A binder for this site on the phosphotyrosine protein phosphatase I domain-containing protein from Lachnospiraceae faces a mixed chemical problem. The surface is mostly loops, where greasy side chains lie beside charged groups and exposed backbone. Covering the nonpolar parts displaces water, but any polar group buried along the way needs a new partner.

Target sequence: MGRYRKVIFVCMDNTCRSIMAEAVMNSVNKQHMVEVESRGLVVLFPEPMNPKAVAILKNYQMKPSRESSLALQPSDVTEGTLVLTMTAYECEQAKELLGPEAEVHTIGDFAGKPGDIGEPHGGTLAEYGACYEYIDLMVKIAAEIIYRGEES

Starting sequence of the 82-residue minibinder: MNRKELARKKISKYVRRIGPYGARRLERILKYIDENFDEEDAEEMYEVIEEQLPGAEDRESFKEYVREVKEDIREKKRRRRR

Computed backbone of the complex, before any changes:
């Protein structure tokens, strides 16, 4: 058993990057050892998932765990919760929202591979695919860390 | 026709050009404004949105625009709570 009970992937709008991260984590969440969720920092109302993100996930025989976006709230963070954001800006925003007691990192810092995972704004399906592949790499590294229970 | 209705008509013409996903997002933003702000604030917000619409052929600019609009709305609502 690791020190984490839940991981929350966070991006700005929770329609693409954090949705893909959640799907990848679910695909390697052996024996359902942790709860896996995703949230957005700017979600005024539920919005449908980005169709290109859904298409990419379908190509890998996956689907989003929800049909619409959900805002990050302090009540989502309980004991043993790890919050992983896609970018440094999102990390700063999540820390401001959640307070100093919450464990928040960029996925890059957590995985030991610093760098932001930007949104493929208005991009082609190929750009969304490349974004997915990088998220897949980073999430799988993060999952190994989480399952070992070792600090990074 | 008041200024909000005029701005809404111009936004509606734009929406028809940007595809169904973008159209739904922008229409929902306008509904959120109507539901959460008084008439004076809503009218001002509609006018700002109408004045700052990106070129319809540039879907990349539209996605960035939507994010910025949502951030501005969130901030304006936070100020009302204080």
């Amino acid at each position: 058993m690791g020190r984490y009970r839940k991981v929350i992937f966070v991006c700005m709008d929770n329609t693409c990057r954090s949705i893909m991260a959640e799907a990848v984590m679910n695909s390697v969440n052996k024996q359902h050892m942790v709860e896996v969720e995703s949230r957005g920092l700017v979600v005024l109302f539920p919005e449908p998932m980005n169709p290109k993100a859904v298409a990419i996930l379908k190509n890998y025989q996956m689907k989003p765990s929800r049909e619409s976006s959900l805002a990050l709230q302090p009540s989502d963070v309980t004991e043993g919760t790890l919050v992983l954001t896609m970018t440094a800006y999102e990390c700063e925003q999540a820390k401001e929202l959640l307070g100093p007691e919450a464990e928040v990192h960029t996925i890059g810092d957590f995985a030991g591979k610093p760098g932001d995972i930007g949104e493929p704004h208005g991009g082609t399906l190929a750009e969304y695919g490349a974004c997915y592949e990088y998220i897949d790499l980073m999430v799988k590294i993060a999952a190994e860390i989480i399952y070992r229970g070792e600090e990074s | 026709m008041n200024r909000k209705e005029l701005a809404r008509k111009k936004i509606s013409k734009y929406v028809r050009r940007i595809g169904p996903y973008g159209a739904r997002r922008l229409e929902r933003i306008l509904k959120y404004i109507d539901e959460n702000f008084d008439e004076e604030d809503a009218e001002e917000m509609y006018e700002v949105i109408e004045e700052q619409l990106p070129g319809a052929e540039d879907r990349e600019s539209f996605k960035e625009y939507v994010r910025e609009v949502k951030e501005d709305i969130r901030e304006k609502k936070r100020r009302r709570r204080r």

No experimental measurements are involved; all structures and binding effects here are computational predictions.

The starting binder meets the target with two helices. On helix 2, Tyr21 rests on the target's Pro51, Arg25 pairs with its Asp13 and Glu47, and Arg28, Ile29 and Tyr32 gather around its Phe45. Helix 4 reaches from the target's Gly122 to its Leu41. Each trial makes substitutions in the incumbent, the best design so far, and is compared with it.

## Trial 1: positions 70 and 76

Changing lysine 70 to alanine and lysine 76 to threonine is predicted to diminish binding. Both lie on helix 4. Lys70 lays its chain on the target's Leu44 and forms a salt bridge with Glu47, while Lys76 has no lasting contact. The variant cannot be placed reliably. Alanine's lack of reach and charge is the likelier cause, though it is not tested alone, and neither substitution is kept.

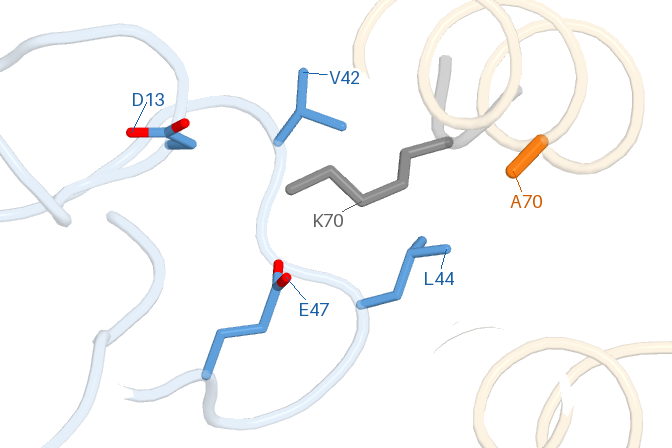
Lysine 70 to alanine, overlaid on the incumbent's pose near target Asp13, Val42, Leu44 and Glu47, with the old side chain gray, the new one orange and target residues blue. Each close-up shows one of several predicted models, with close polar atoms joined by dashes; the text counts only contacts that most of the models share.

## Trial 2: position 28

With arginine 28 to asparagine, the design is predicted to bind far worse. Arg28, on helix 2, lies against the target's Phe45, and the variant has no dependable binding arrangement. The shorter side chain may cover the ring less well, which this version of the interface seems unable to afford. Arg28 stays.

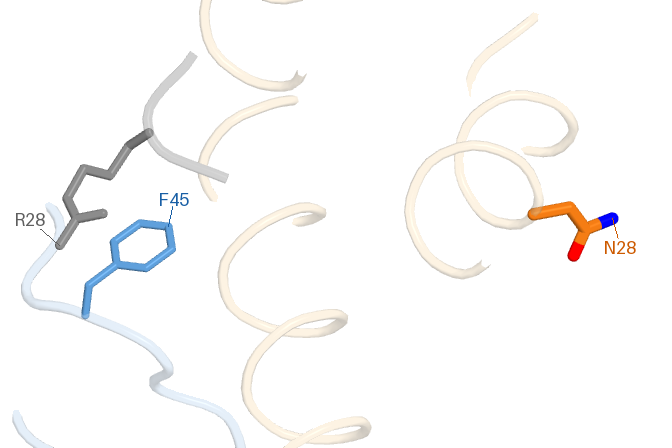
Arginine 28 to asparagine, overlaid on the incumbent's pose beside target Phe45.

## Trial 3: positions 67, 71, 73 and 74

Arginine 67 to serine, glutamate 71 to glutamine, isoleucine 73 to valine and arginine 74 to leucine are together disfavored by the calculation. In the incumbent, these helix 4 residues respectively engage the target's Met12 and Glu119, graze Met12 and Val42, rest on Leu44, and hydrogen-bond to the Leu41 backbone. Leucine's side chain cannot make that bond, and valine offers less surface. With the variant's placement uncertain, blame cannot be assigned, and the set is dropped.

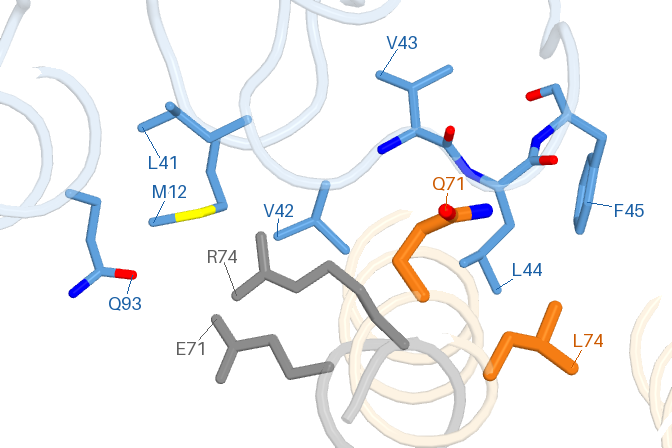
Arginine 74 to leucine and glutamate 71 to glutamine, overlaid on the incumbent's pose near target Met12, Leu41, Val42 and Gln93.

## Trial 4: position 60

Glutamate 60 to lysine is predicted to destabilize the complex severely. Glu60, on helix 4, sits against the target's Gly122 and close to the like-charged Glu127, so reversing its charge looks helpful on paper. Yet no trustworthy model of the complex emerges, and the old contacts do not explain why. The incumbent stands.

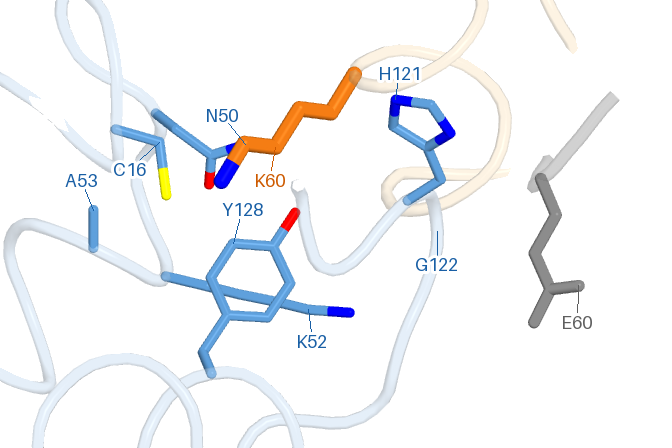
Glutamate 60 to lysine, overlaid on the incumbent's pose near target Lys52, His121, Gly122 and Tyr128.

## Trial 5: positions 20, 32, 63 and 67

The combination of proline 20 to alanine, tyrosine 32 to phenylalanine, lysine 63 to aspartate and arginine 67 to glycine is computed to be unfavorable. On helix 2, Pro20 holds no steady contact and Tyr32 covers the target's Leu44 and Phe45. On helix 4, Lys63 brushes the target's His121 and Gly122, and Arg67 pairs with Glu119. The new contacts cannot be determined. Glycine may loosen the helix, or aspartate may be repelled by nearby acids, and all four are discarded.

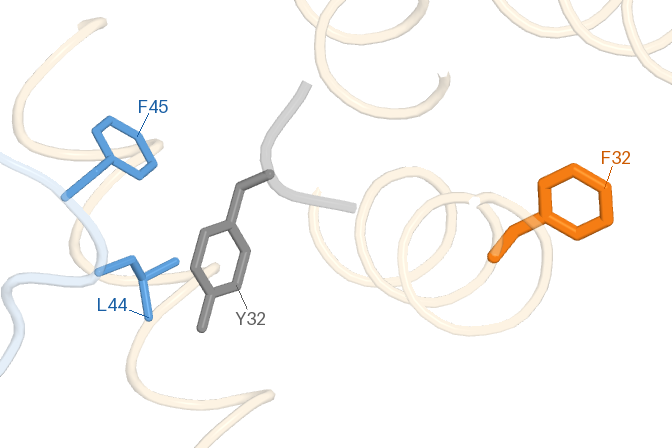
Tyrosine 32 to phenylalanine, overlaid on the incumbent's pose beside target Leu44 and Phe45.

## Trial 6: positions 59 and 67

Arginine 59 to glutamate with arginine 67 to serine is predicted to boost binding. Position 59 on helix 4 goes from no steady contact to a light touch on the target's Lys52. Ser67 gives up the Glu119 salt bridge and only grazes Met12. Elsewhere, the binder's Tyr21 gains packing on the target's Met49, and its Glu60 pairs with Lys52 and reaches Gly123. Less positive charge near Lys52 may let the binder settle differently. Both substitutions enter the incumbent.

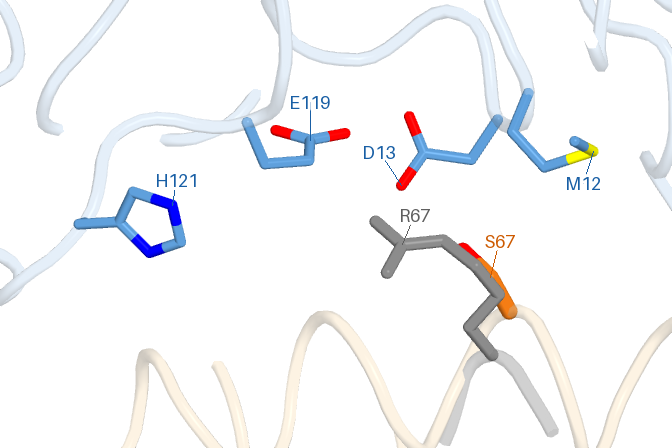
Arginine 67 to serine near target Met12, Asp13, Glu119 and His121.

## Trial 7: position 63

The calculation favors lysine 63 to serine. By now Lys63, on helix 4, forms a salt bridge with the target's Glu119 and a hydrogen bond with Tyr128, whereas serine makes no steady contact. The binder's Glu60 also loses a bond to Tyr128, but its Lys70 gains a salt bridge with the target's Asp13. A small, neutral residue may let the helix seat more comfortably, outweighing the lost bonds. Ser63 is carried forward.

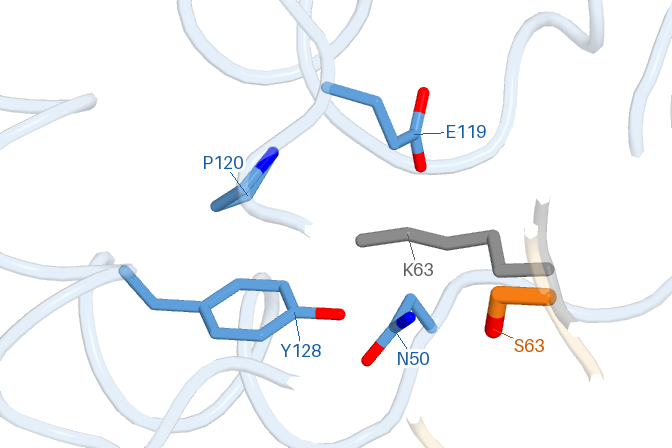
Lysine 63 to serine near target Asn50, Glu119, Pro120 and Tyr128.

## Trial 8: position 75

Glutamate 75 to lysine is predicted to leave binding about the same. Glu75 on helix 4 has no steady partner, and lysine only skims the target's Tyr89. Charge seems to matter little at this edge, and Glu75 remains.

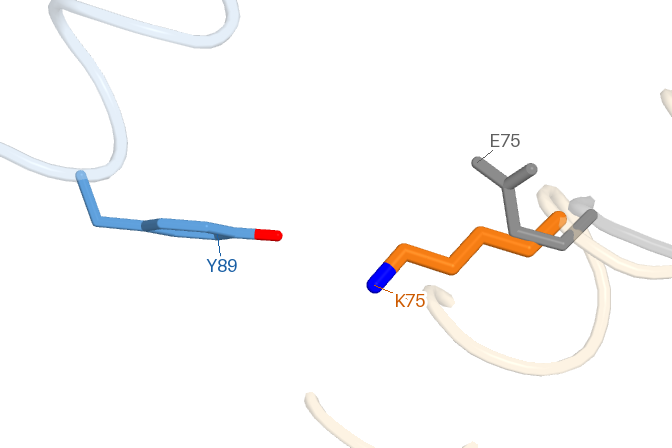
Glutamate 75 to lysine beside target Tyr89.

## Trial 9: positions 28, 55, 60 and 64

Together, arginine 28 to asparagine, glycine 55 to lysine, glutamate 60 to arginine and glutamate 64 to isoleucine are predicted to stabilize the complex. Glu60 lies along the target's His121, Gly122 and Gly123. Arg60 keeps the His121 contact, hydrogen-bonds to the Pro120 backbone and forms a salt bridge with Glu127. Ile64 meets His121 as glutamate does, but without a charge, and position 55 on helix 3 remains without a steady partner. The binder's Glu59 and Ser63 gain packing on the same target loop, while its Lys70 loses Asp13.

Arginine's branched tip can serve backbone and carboxylate at once, which may distinguish it from the lysine of trial 4, although the background differs too. Asn28 still packs on the target's Phe45, so its earlier cost appears to depend on context. All four are adopted, with no individual credit possible.

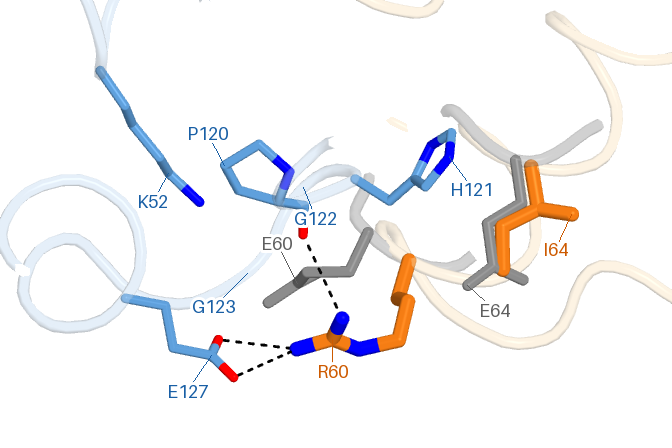
Glutamate 60 to arginine and glutamate 64 to isoleucine near target Pro120, His121, Gly122 and Glu127.

## Trial 10: positions 24 and 59

A design carrying arginine 24 to methionine and glutamate 59 to isoleucine is predicted to bind much worse. Arg24 on helix 2 leans on the target's Pro48, and Glu59 now pairs with Lys52 while resting on Gly122. The variant lacks a credible placement. Isoleucine would leave Lys52 without that partner, a plausible cause, though methionine may contribute. Neither is retained.

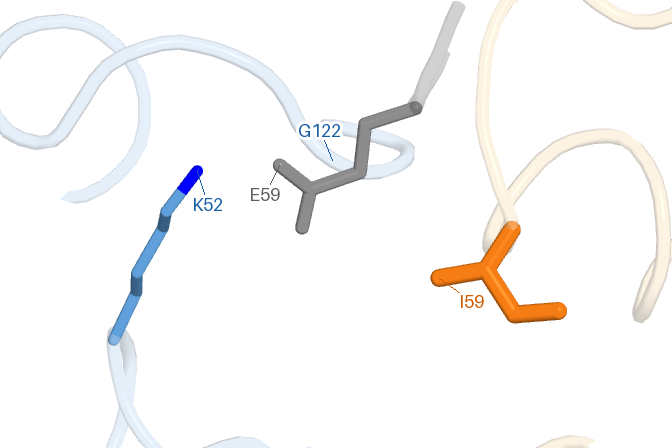
Glutamate 59 to isoleucine, overlaid on the incumbent's pose near target Lys52 and Gly122.

## Trial 11: positions 22, 31 and 32

Glycine 22 to glutamine, lysine 31 to aspartate and tyrosine 32 to phenylalanine are jointly computed to be favorable. On helix 2, positions 22 and 31 have no steady target contact before or after. Phe32 covers the target's Leu44 and Phe45 as tyrosine does, so the hydroxyl appears dispensable, and the binder's Arg25 adds packing on the target's Glu47. Replacing glycine may also firm up the helix. The three join the incumbent.

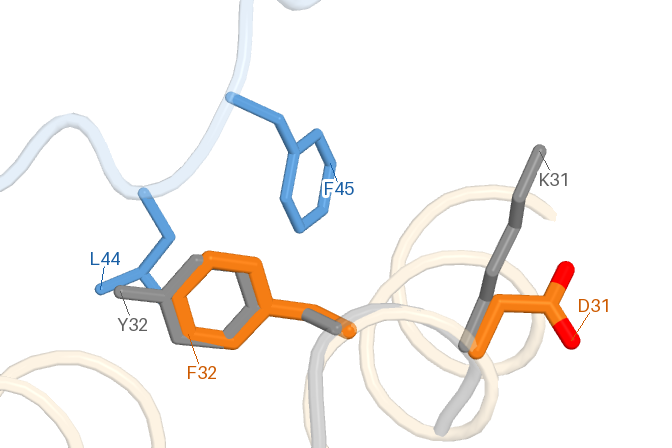
Tyrosine 32 to phenylalanine and lysine 31 to aspartate, with target Leu44 and Phe45.

## Trial 12: positions 32, 60, 70 and 74

The calculation strongly disfavors phenylalanine 32 to valine, arginine 60 to lysine, lysine 70 to proline and arginine 74 to asparagine as a set. Besides the Phe32 and Arg60 contacts, this puts at risk Lys70's hold on the target's Val42, Leu44 and Glu47, and Arg74's on Leu41, Val42 and Gln93. Every replacement is smaller, and proline can break helix 4. No reliable complex is modelled, so the causes stay entangled and the incumbent is unchanged.

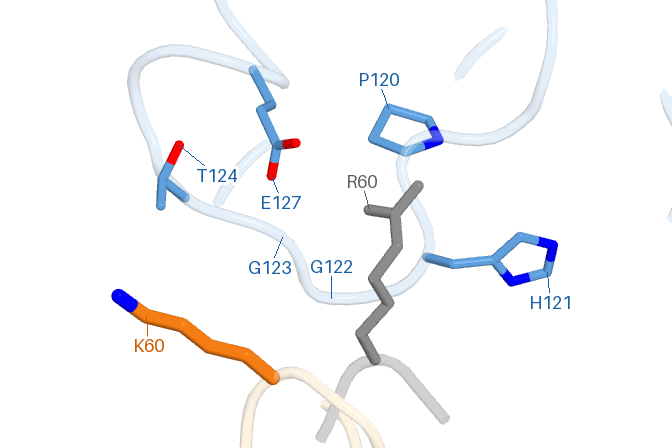
Arginine 60 to lysine, overlaid on the incumbent's pose near target Pro120, His121 and Glu127.

## Trial 13: positions 25, 32, 67 and 70

Arginine 25 to isoleucine, phenylalanine 32 to methionine, serine 67 to proline and lysine 70 to glutamate are predicted to diminish binding sharply. Arg25 and Lys70 both pair with the target's Glu47, and Arg25 also with Asp13, so these acids would lose their partners and face another acid. The aromatic cover on the target's Leu44 and Phe45 goes too, and proline enters helix 4 where Ser67 grazes His121. Any of these could explain why the variant cannot be placed convincingly, and none is kept.

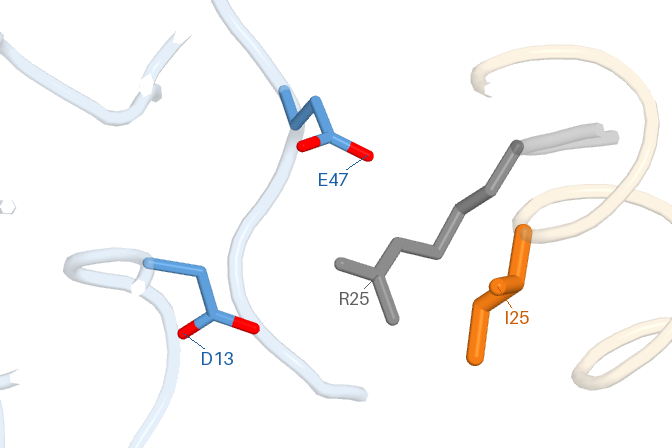
Arginine 25 to isoleucine, overlaid on the incumbent's pose near target Asp13 and Glu47.

## Trial 14: positions 37, 74 and 76

With phenylalanine 37 to leucine, arginine 74 to alanine and lysine 76 to threonine, the binder is predicted to bind worse. Position 37, in a loop, and position 76 have no steady target contact either way. Ala74 loses the hydrogen bonds to the target's Leu41 backbone and Gln93, along with packing on Val42, and the binder's Glu71 stops packing on the target's Tyr89. This points to Arg74 without isolating it. The set is rejected.

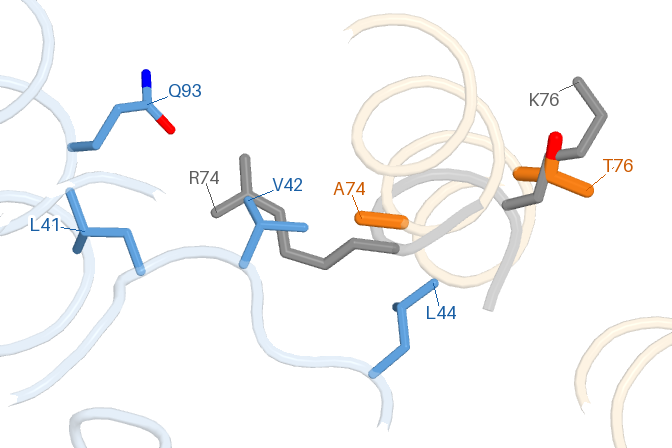
Arginine 74 to alanine and lysine 76 to threonine, with target Leu41, Val42, Leu44 and Gln93.

## Trial 15: position 79

Arginine 79 to alanine is computed to be roughly neutral. Neither side chain engages the target from this spot near the end of helix 4, which probably explains the indifference. Arg79 stays.

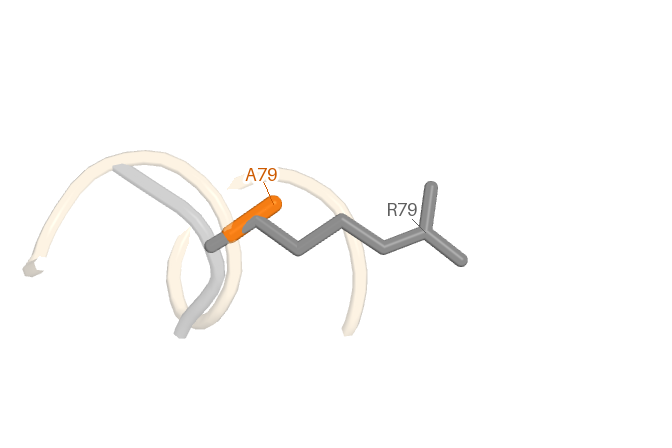
Arginine 79 to alanine, with no target residue close enough to show.

## Trial 16: position 28

For asparagine 28 to glutamate, predicted binding hardly changes. Both residues pack on the target's Phe45, suggesting that the developed interface needs no particular charge here. Asn28 is retained.

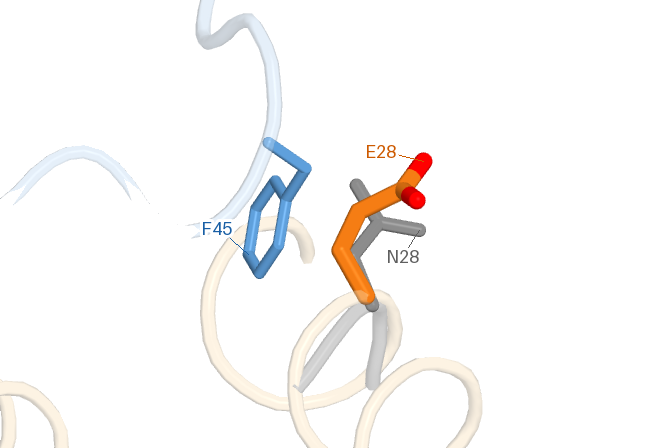
Asparagine 28 to glutamate beside target Phe45.

## What the target wants

The best design overall comes from trial 11 and includes the substitutions of trials 6, 7 and 9. It is predicted to bind far better than the start, with a confidently modelled interface.

Final sequence: MNRKELARKKISKYVRRIGPYQARRLENILDFIDENFDEEDAEEMYEVIEEQLPKAEDERSFSIYVSEVKEDIREKKRRRRR

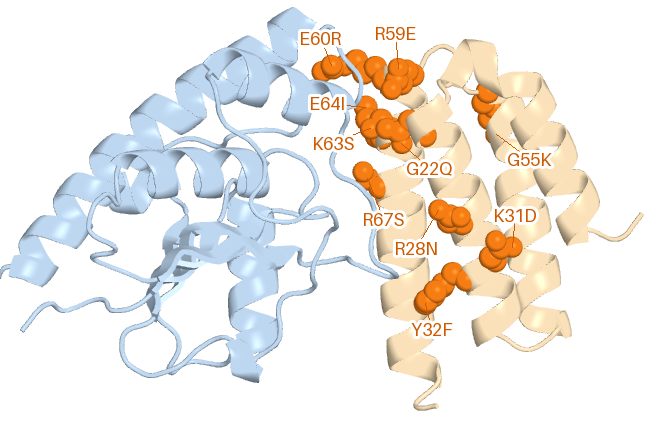
The final complex, with the target pale blue, the binder pale orange and side chains that differ from the start as orange spheres.

The predictions favor nonpolar cover for the target's Leu44 and Phe45, supplied by an aromatic ring at binder position 32 and by Ile29 and Ile73. The binder's Tyr21, never varied, lies along the target's Pro48 to Pro51 and hydrogen-bonds to the Pro48 backbone.

Around this core, they favor long basic side chains on the binder: Arg25 for the target's Asp13 and Glu47, Lys70 for Glu47 and the Val42 backbone, Arg74 for the Leu41 backbone and Gln93, and Arg60 for the Pro120 backbone and Glu127. The binder's Glu59 answers the target's Lys52, its Glu71 bonds to Tyr89, and its Ser63 and Ile64 fit against His121. Small, neutral serines suit positions 63 and 67, even at the price of salt bridges to the target's Glu119.

The calculations argue against shortening the basic anchors or reversing their charge, lysine at 60, a nonpolar residue at 59, and proline within helix 4, though most of this evidence comes from grouped substitutions. Positions 75 and 79 appear tolerant, while position 28 tolerates change only in the later designs.